# Tuning a minibinder against a Deinococcus peroxiredoxin

The target, a thioredoxin-dependent peroxiredoxin from Deinococcus: MTIQVGDLAPDVPDTTPPLALSAWRGQWVVLFFFPRAHATHCQMQARRFQALMPEFQALGANIVGVSSDTGAQQMTFRDVCRVSFPLLSDAGERIGGVYGVLEDAVVEDEETRRLKRQTFLIDPQGVVVEHWTEVDPNTHAGEVLAALRQHEAPLA

The starting binder, 63 residues long: DDDDESEAELARDILEFLEEIEAGEGSADDAEFLLRILRRLKRKYNSSFFEELLKRYKAFMDQ

A model of the two together, with the target as the first chain:
Amino acid sequence: MTIQVGDLAPDVPDTTPPLALSAWRGQWVVLFFFPRAHATHCQMQARRFQALMPEFQALGANIVGVSSDTGAQQMTFRDVCRVSFPLLSDAGERIGGVYGVLEDAVVEDEETRRLKRQTFLIDPQGVVVEHWTEVDPNTHAGEVLAALRQHEAPLA
Amino acid sequence: DDDDESEAELARDILEFLEEIEAGEGSADDAEFLLRILRRLKRKYNSSFFEELLKRYKAFMDQ
Repeated sequence: MTIQVGDLAPDVPDTTPPLALSAWRGQWVVLFFFPRAHATHCQMQARRFQALMPEFQALGANIVGVSSDTGAQQMTFRDVCRVSFPLLSDAGERIGGVYGVLEDAVVEDEETRRLKRQTFLIDPQGVVVEHWTEVDPNTHAGEVLAALRQHEAPLA
Repeated sequence: DDDDESEAELARDILEFLEEIEAGEGSADDAEFLLRILRRLKRKYNSSFFEELLKRYKAFMDQ
């Protein structure tokens, strides 16, 4: 089953660390998936999110990043990008499986799997309200913020 | 080993980021991040394009 706009965004509690979106009820969650922590585009995307963190926080939004990398690789990524938001290791492919964002890849005749570069915007009730399957790492964080602002417009 | 990153796409995206910073967008942290990325890409690809972008960006920062 594929997570669609209008669905309740599931928790994935059986990972380390768990994806526990239910802990953020009452707030927005930007859940973004990226394929590899060492890739320059992934680092640009994360840096762009971090640069806008104060604006996301002002709108009551949390950011969570998920990649296939080990915890150690994500610590290096955090240091390079100077990010303060949570990063979850999905080396076991549990989160990617639940969210339907795994893709098969063949590198030098070796089969492998990686997370697609996709993002979900999840509202304060835990409902997916936006899903981006085409992500430009250079502009995406601003695109998400603009969408969030449309959902949170103070005067309708 | 970065199969989903072409040098041409990186060059385009980095140039866009650089132009944004030159136009006054972004924070000091963004400016420092861009410098680190340009140094790394120059080393990784050993290309005149990233060398020239790095020179352009350093000249911008010196103003």

Two binder helices cover a site where the target's hydrophobic M44 lies between polar T40, H41 and Q43 and positively charged R47, R48 and R82. All structures and binding effects here come from computer prediction, not measurement. Each mutant alters the working design, the best binder so far.

## L41→N

Binder L41 only grazes target T40. What does asparagine do here?

It is predicted to strengthen binding and joins the working design. N41 hydrogen-bonds to T40, probably suiting that hydroxyl better than leucine does, although binder E5 loses some contacts.

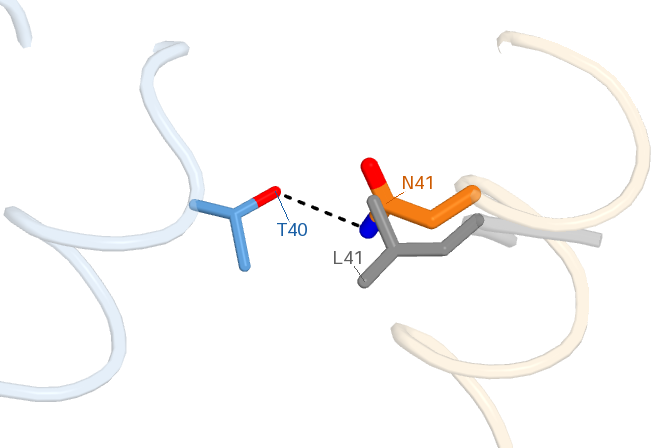
Binder L41→N beside target T40, with the old side chain gray, the new one orange and the target blue. Dashes in these pictures mark polar contacts in a single prediction; the text goes by what most predictions agree on, which may be fewer bonds.

## L10→Y, E16→S, S27→P

Binder L10 rests against target T40 and H41, E16 hydrogen-bonds to target N138, and S27 skims target R47. How does replacing all three fare?

The mutant comes out far behind in the prediction, with no reliable placement on the target. Tyrosine may crowd the interface, but no single mutation can be blamed.

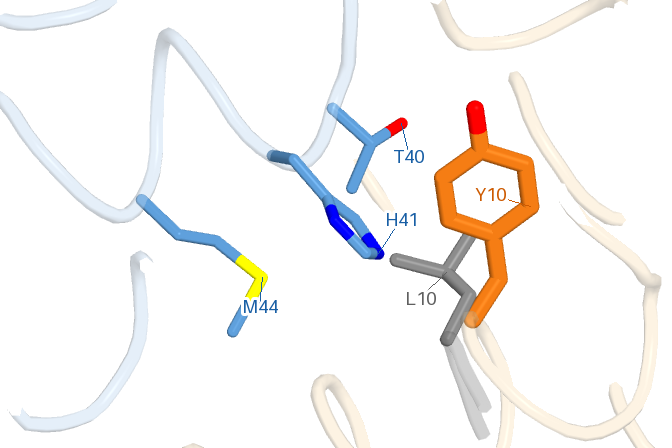
L10→Y near target T40, H41 and M44.

## L10→F

Can phenylalanine alone take over leucine's place against target T40 and H41?

Predicted binding weakens sharply, and the binder's position becomes uncertain. Both aromatic replacements accompany large losses, suggesting too little room for a ring.

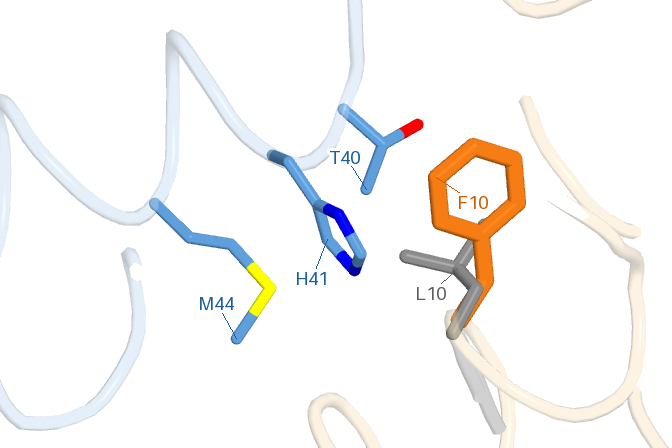
L10→F near target T40, H41 and M44.

## F33→I

From helix 2, binder F33 contacts target Q43, M44, R47, V80 and C81. What happens with isoleucine?

This mutant falls far behind in the prediction. I33 retains only R47 and C81, and binder I37 loses M44. The smaller, branched side chain apparently cannot span the patch the ring covers.

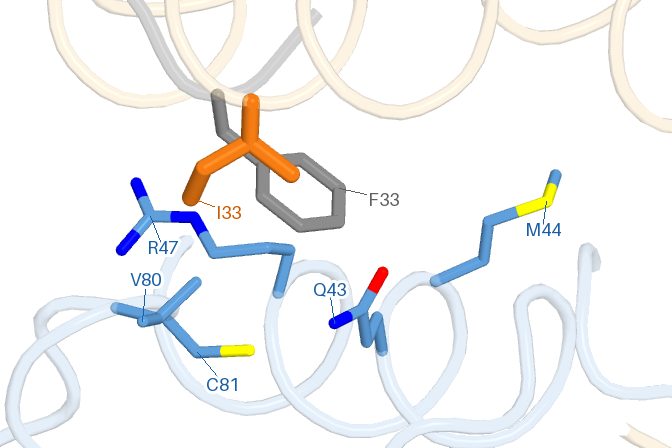
F33→I among target Q43, M44, R47, V80 and C81.

## D1→E, D13→N, D30→H

Binder D1 brushes target V107, D13 hydrogen-bonds to target H41, and D30 forms a salt bridge with target R47. What follows from exchanging these aspartates?

Binding is predicted to weaken greatly. No dependable arrangement emerges, so losing the charge opposite R47 is only a possible cause.

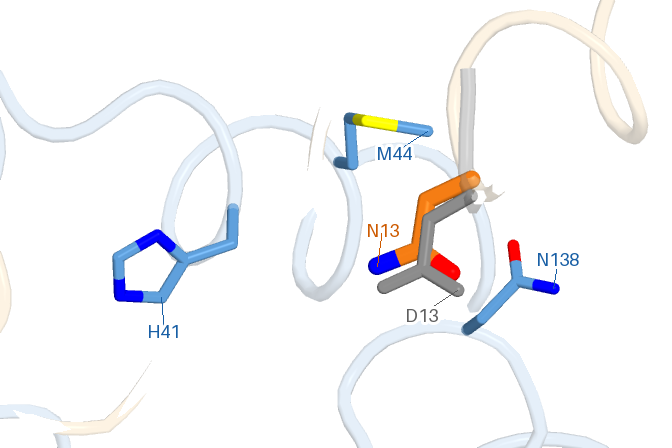
D13→N near target H41, M44 and N138.

## I37→K

Binder I37, in helix 2, sits against target T40 and M44. How does lysine compare?

It trails badly in the prediction, leaving the binding geometry unresolved. Burying a charge beside methionine is probably costly.

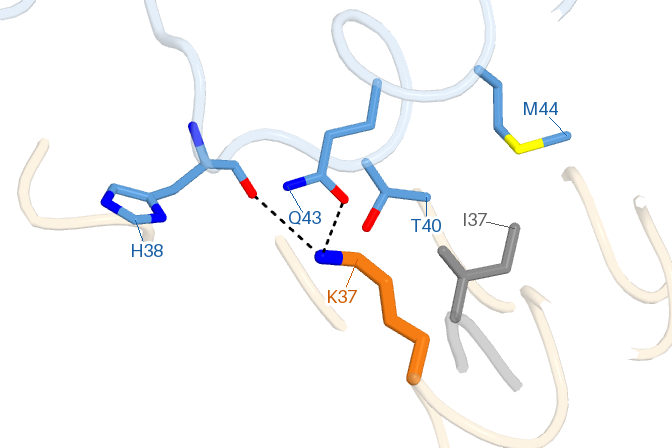
I37→K near target H38, T40, Q43 and M44.

## D1→N, E16→K, D30→F

Binder D1 lies at the edge of target V107, while E16 bonds to target N138 and D30 pairs with target R47. Where does this combination land?

Far behind, in the prediction. All three new residues make only glancing contact, and the salt bridges to target R47 and R82 disappear. Those lost pairs plausibly matter, though their effect is not isolated.

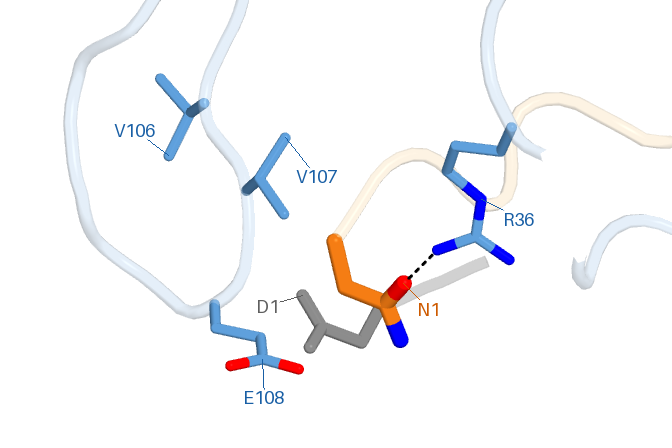
D1→N near target R36, V106, V107 and E108.

## R40→L

Binder R40 hydrogen-bonds to target T40 and Q43. What if it becomes leucine?

Predicted binding is about unchanged, and R40 stays. Leucine scarcely reaches T40, so these bonds seem to bring little net benefit, perhaps because water can replace them.

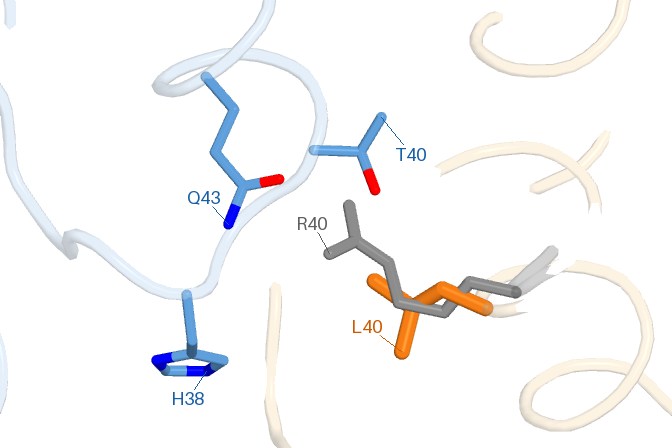
R40→L near target H38, T40 and Q43.

## E16→K

Binder E16, in helix 1, hydrogen-bonds to target N138. Does reversing just this charge matter?

The prediction is roughly level, so E16 remains. Lysine keeps only faint contact with N138. The bond appears dispensable, which points toward D30→F as the likelier problem in the earlier combination.

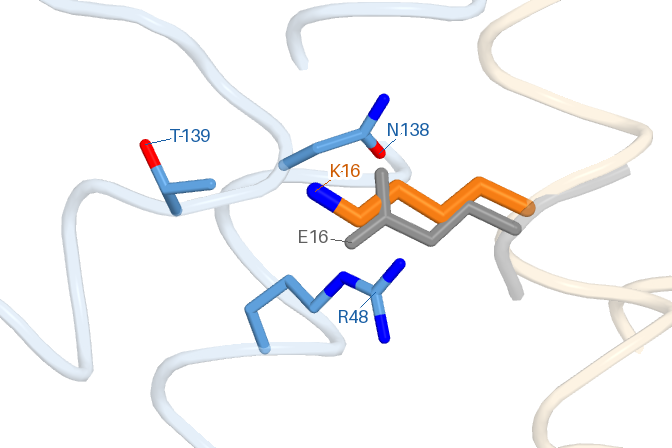
E16→K near target R48, N138 and T139.

## E5→H, D13→T, R36→V

Binder E5 and D13 both hydrogen-bond to target H41, while binder R36 grazes target D79 and V80. What do these three mutations do together?

They are predicted to weaken binding. H5 leans on H41, T13 meets target M44 and N138, and V36 hardly reaches V80. Losing both hydrogen bonds to H41 is a plausible cause.

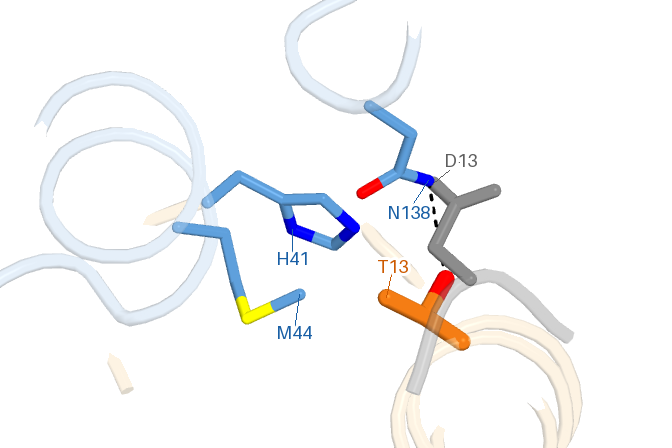
D13→T near target H41, M44 and N138.

## R36→Y

Binder R36 makes only marginal contact with target D79 and V80. How does tyrosine fare?

It comes out ahead in the prediction and is kept. The ring settles against V80, probably a better match for that nonpolar side chain. Binder R40 also gains a hydrogen bond to the backbone of target H38.

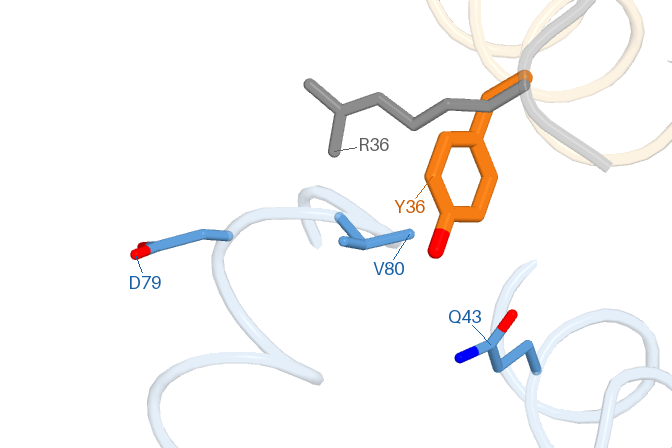
R36→Y near target Q43, D79 and V80.

## D13→I, S27→A, I37→L

Binder D13 bonds to target H41, S27 skims target R47, and I37 contacts target T40 and M44. What comes of this more hydrophobic set?

The mutant finishes behind in the prediction. I13 lies against target M44 and P137 without the H41 bond, A27 has no lasting contact, and L37 loses M44. These losses may outweigh new salt bridges to target D136 and R47.

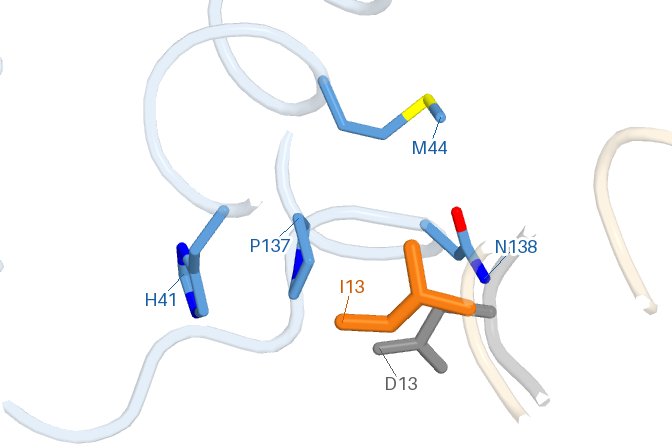
D13→I near target H41, M44, P137 and N138.

## D30→K

Binder D30 pairs with target R47. What is the effect of lysine here?

The mutation is predicted to weaken binding severely. K30 loses the bridge and puts a positive charge near target R48, probably causing repulsion. Binder D29 picks up R47, apparently without making up the difference.

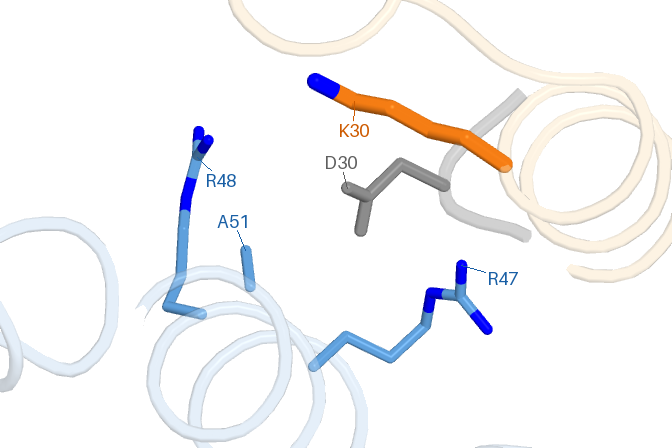
D30→K near target R47, R48 and A51.

## E5→W, Y36→M, N41→Q

Binder E5 bonds to the backbone of target T40 and H41, Y36 covers target V80, and N41 bonds to T40. How does changing all three play out?

Predicted binding weakens. M36 and Q41 keep their partners, while W5 trades the backbone bonds for contact with target H41 and P137. That trade may be responsible, although binder R40 also loses target H38.

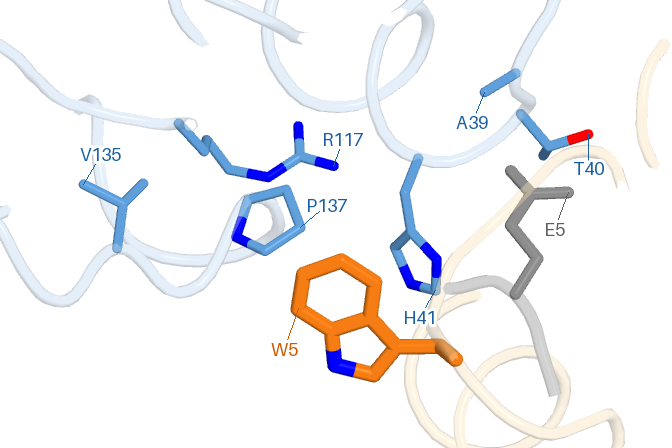
E5→W near target A39, T40, H41 and P137.

## R40→K

Binder R40 now hydrogen-bonds to target H38 and Q43. Does lysine, with the same charge, make a difference?

It moves ahead in the prediction and enters the working design. K40 bonds to the H38 backbone, Q43 and also target T40. Its compact tip may fit better, but since leucine was tolerated earlier, hydrogen bonds alone do not explain the gain.

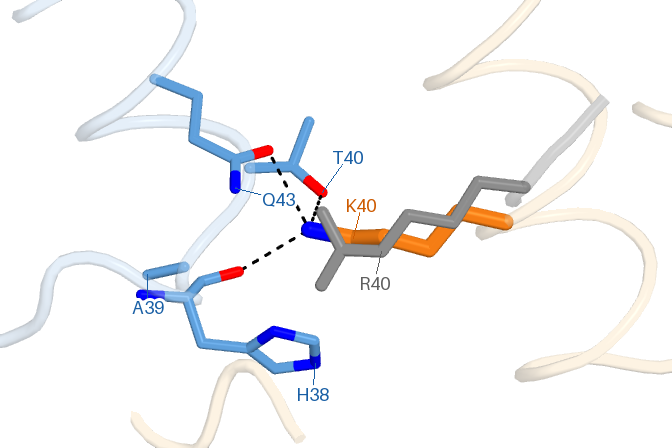
R40→K near target H38, A39, T40 and Q43.

## F17→M

Binder F17, in helix 1, lies along target R48. What changes with methionine?

Very little in predicted binding, and F17 stays. M17 touches both R48 and target M44, suggesting that a flexible hydrophobic chain can stand in for the ring.

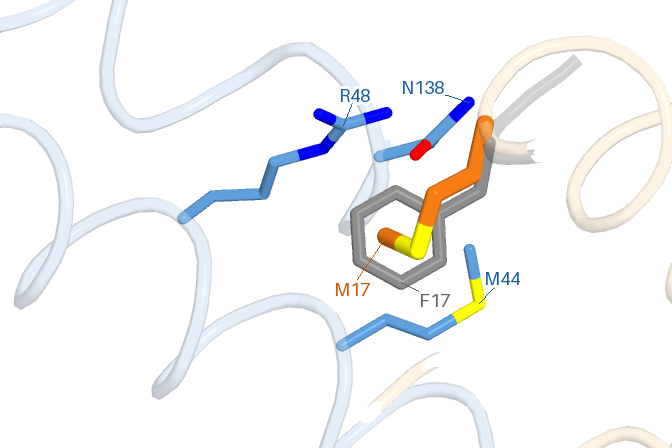
F17→M near target M44, R48 and N138.

## E9→F, I14→V, I37→L

Binder E9 brushes target H41, I14 contacts target M44, and I37 meets target T40 and M44. How does this trio compare?

It comes out behind in the prediction. F9 rests on H41 and L37 keeps both partners, but V14 scarcely reaches M44, and binder E5 loses contacts with H41. Either loss could contribute.

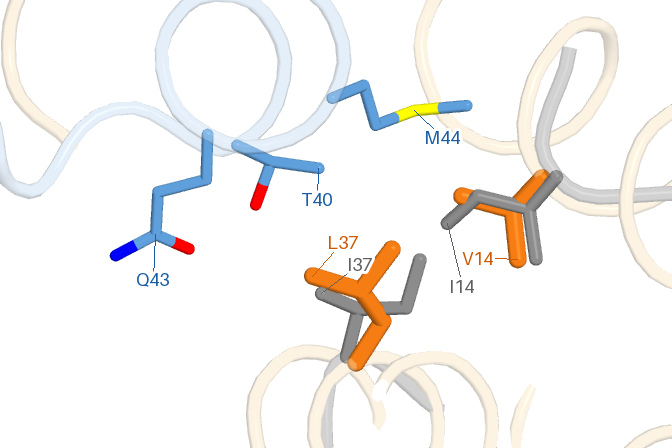
I37→L and I14→V near target T40, Q43 and M44.

## D29→E

Binder D29 forms a salt bridge with target R82. What does a longer acid do?

The prediction is essentially a tie, and D29 is retained. Glutamate makes the same bridge, so length seems unimportant here.

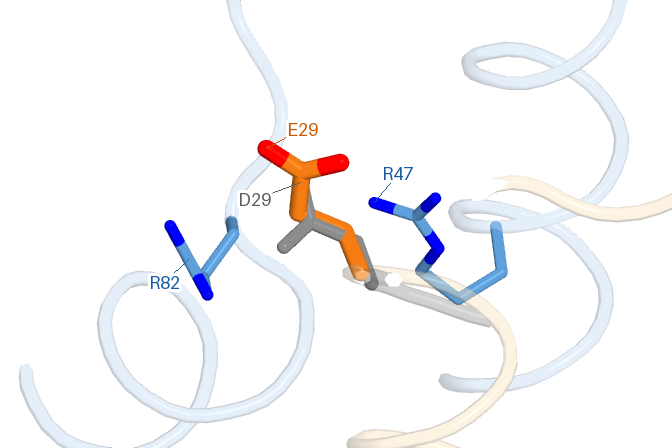
D29→E near target R47 and R82.

## E9→G, D13→S, E16→I

Binder E9 grazes target H41, D13 bonds to H41 close to target D136, and E16 bonds to target N138. What happens when helix 1 gives up these acids?

The mutations are predicted to strengthen binding, and all are kept. S13 hydrogen-bonds to both H41 and N138 and touches target M44, I16 rests against N138, and G9 remains peripheral. Keeping the H41 bond while easing repulsion from D136 may help, though the credit cannot be divided.

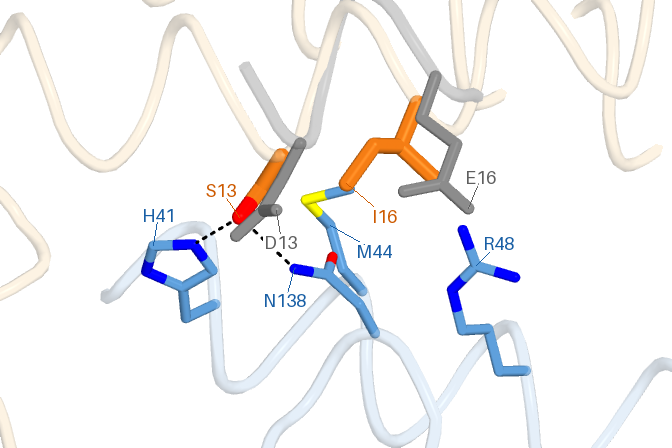
D13→S and E16→I near target H41, M44, R48 and N138.

## The resulting design

The best design overall carries E9→G, D13→S, E16→I, R36→Y, R40→K and L41→N. It comes out far ahead of the start in the prediction, with a confidently modelled interface.

Its sequence: DDDDESEAGLARSILIFLEEIEAGEGSADDAEFLLYILRKNKRKYNSSFFEELLKRYKAFMDQ

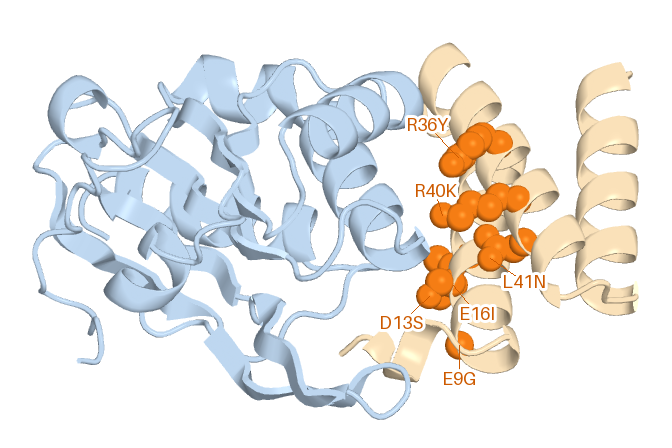
The final complex, with the target pale blue, the binder pale orange and side chains that differ from the start as orange spheres.

## What this target wants

The predictions favor a closely fitted hydrophobic center over target T40 and M44, made of binder L10, I14, F33 and I37. Beside it, they favor tyrosine at binder position 36 against target V80 and accept phenylalanine or methionine at 17.

Around that center, they favor acids facing the target's arginines, most clearly binder D30 opposite R47, with either acid at 29 opposite R82. The target's stretch from H38 to Q43 is best served by hydrogen-bonding partners: binder E5, S13, K40 and N41. Binder position 16 appears permissive.

They disfavor an aromatic ring at binder position 10, shrinking F33 to isoleucine, and lysine at 30 or 37. Giving up hydrogen bonds to target H41 also looks unfavorable, though that evidence comes only from combined mutations.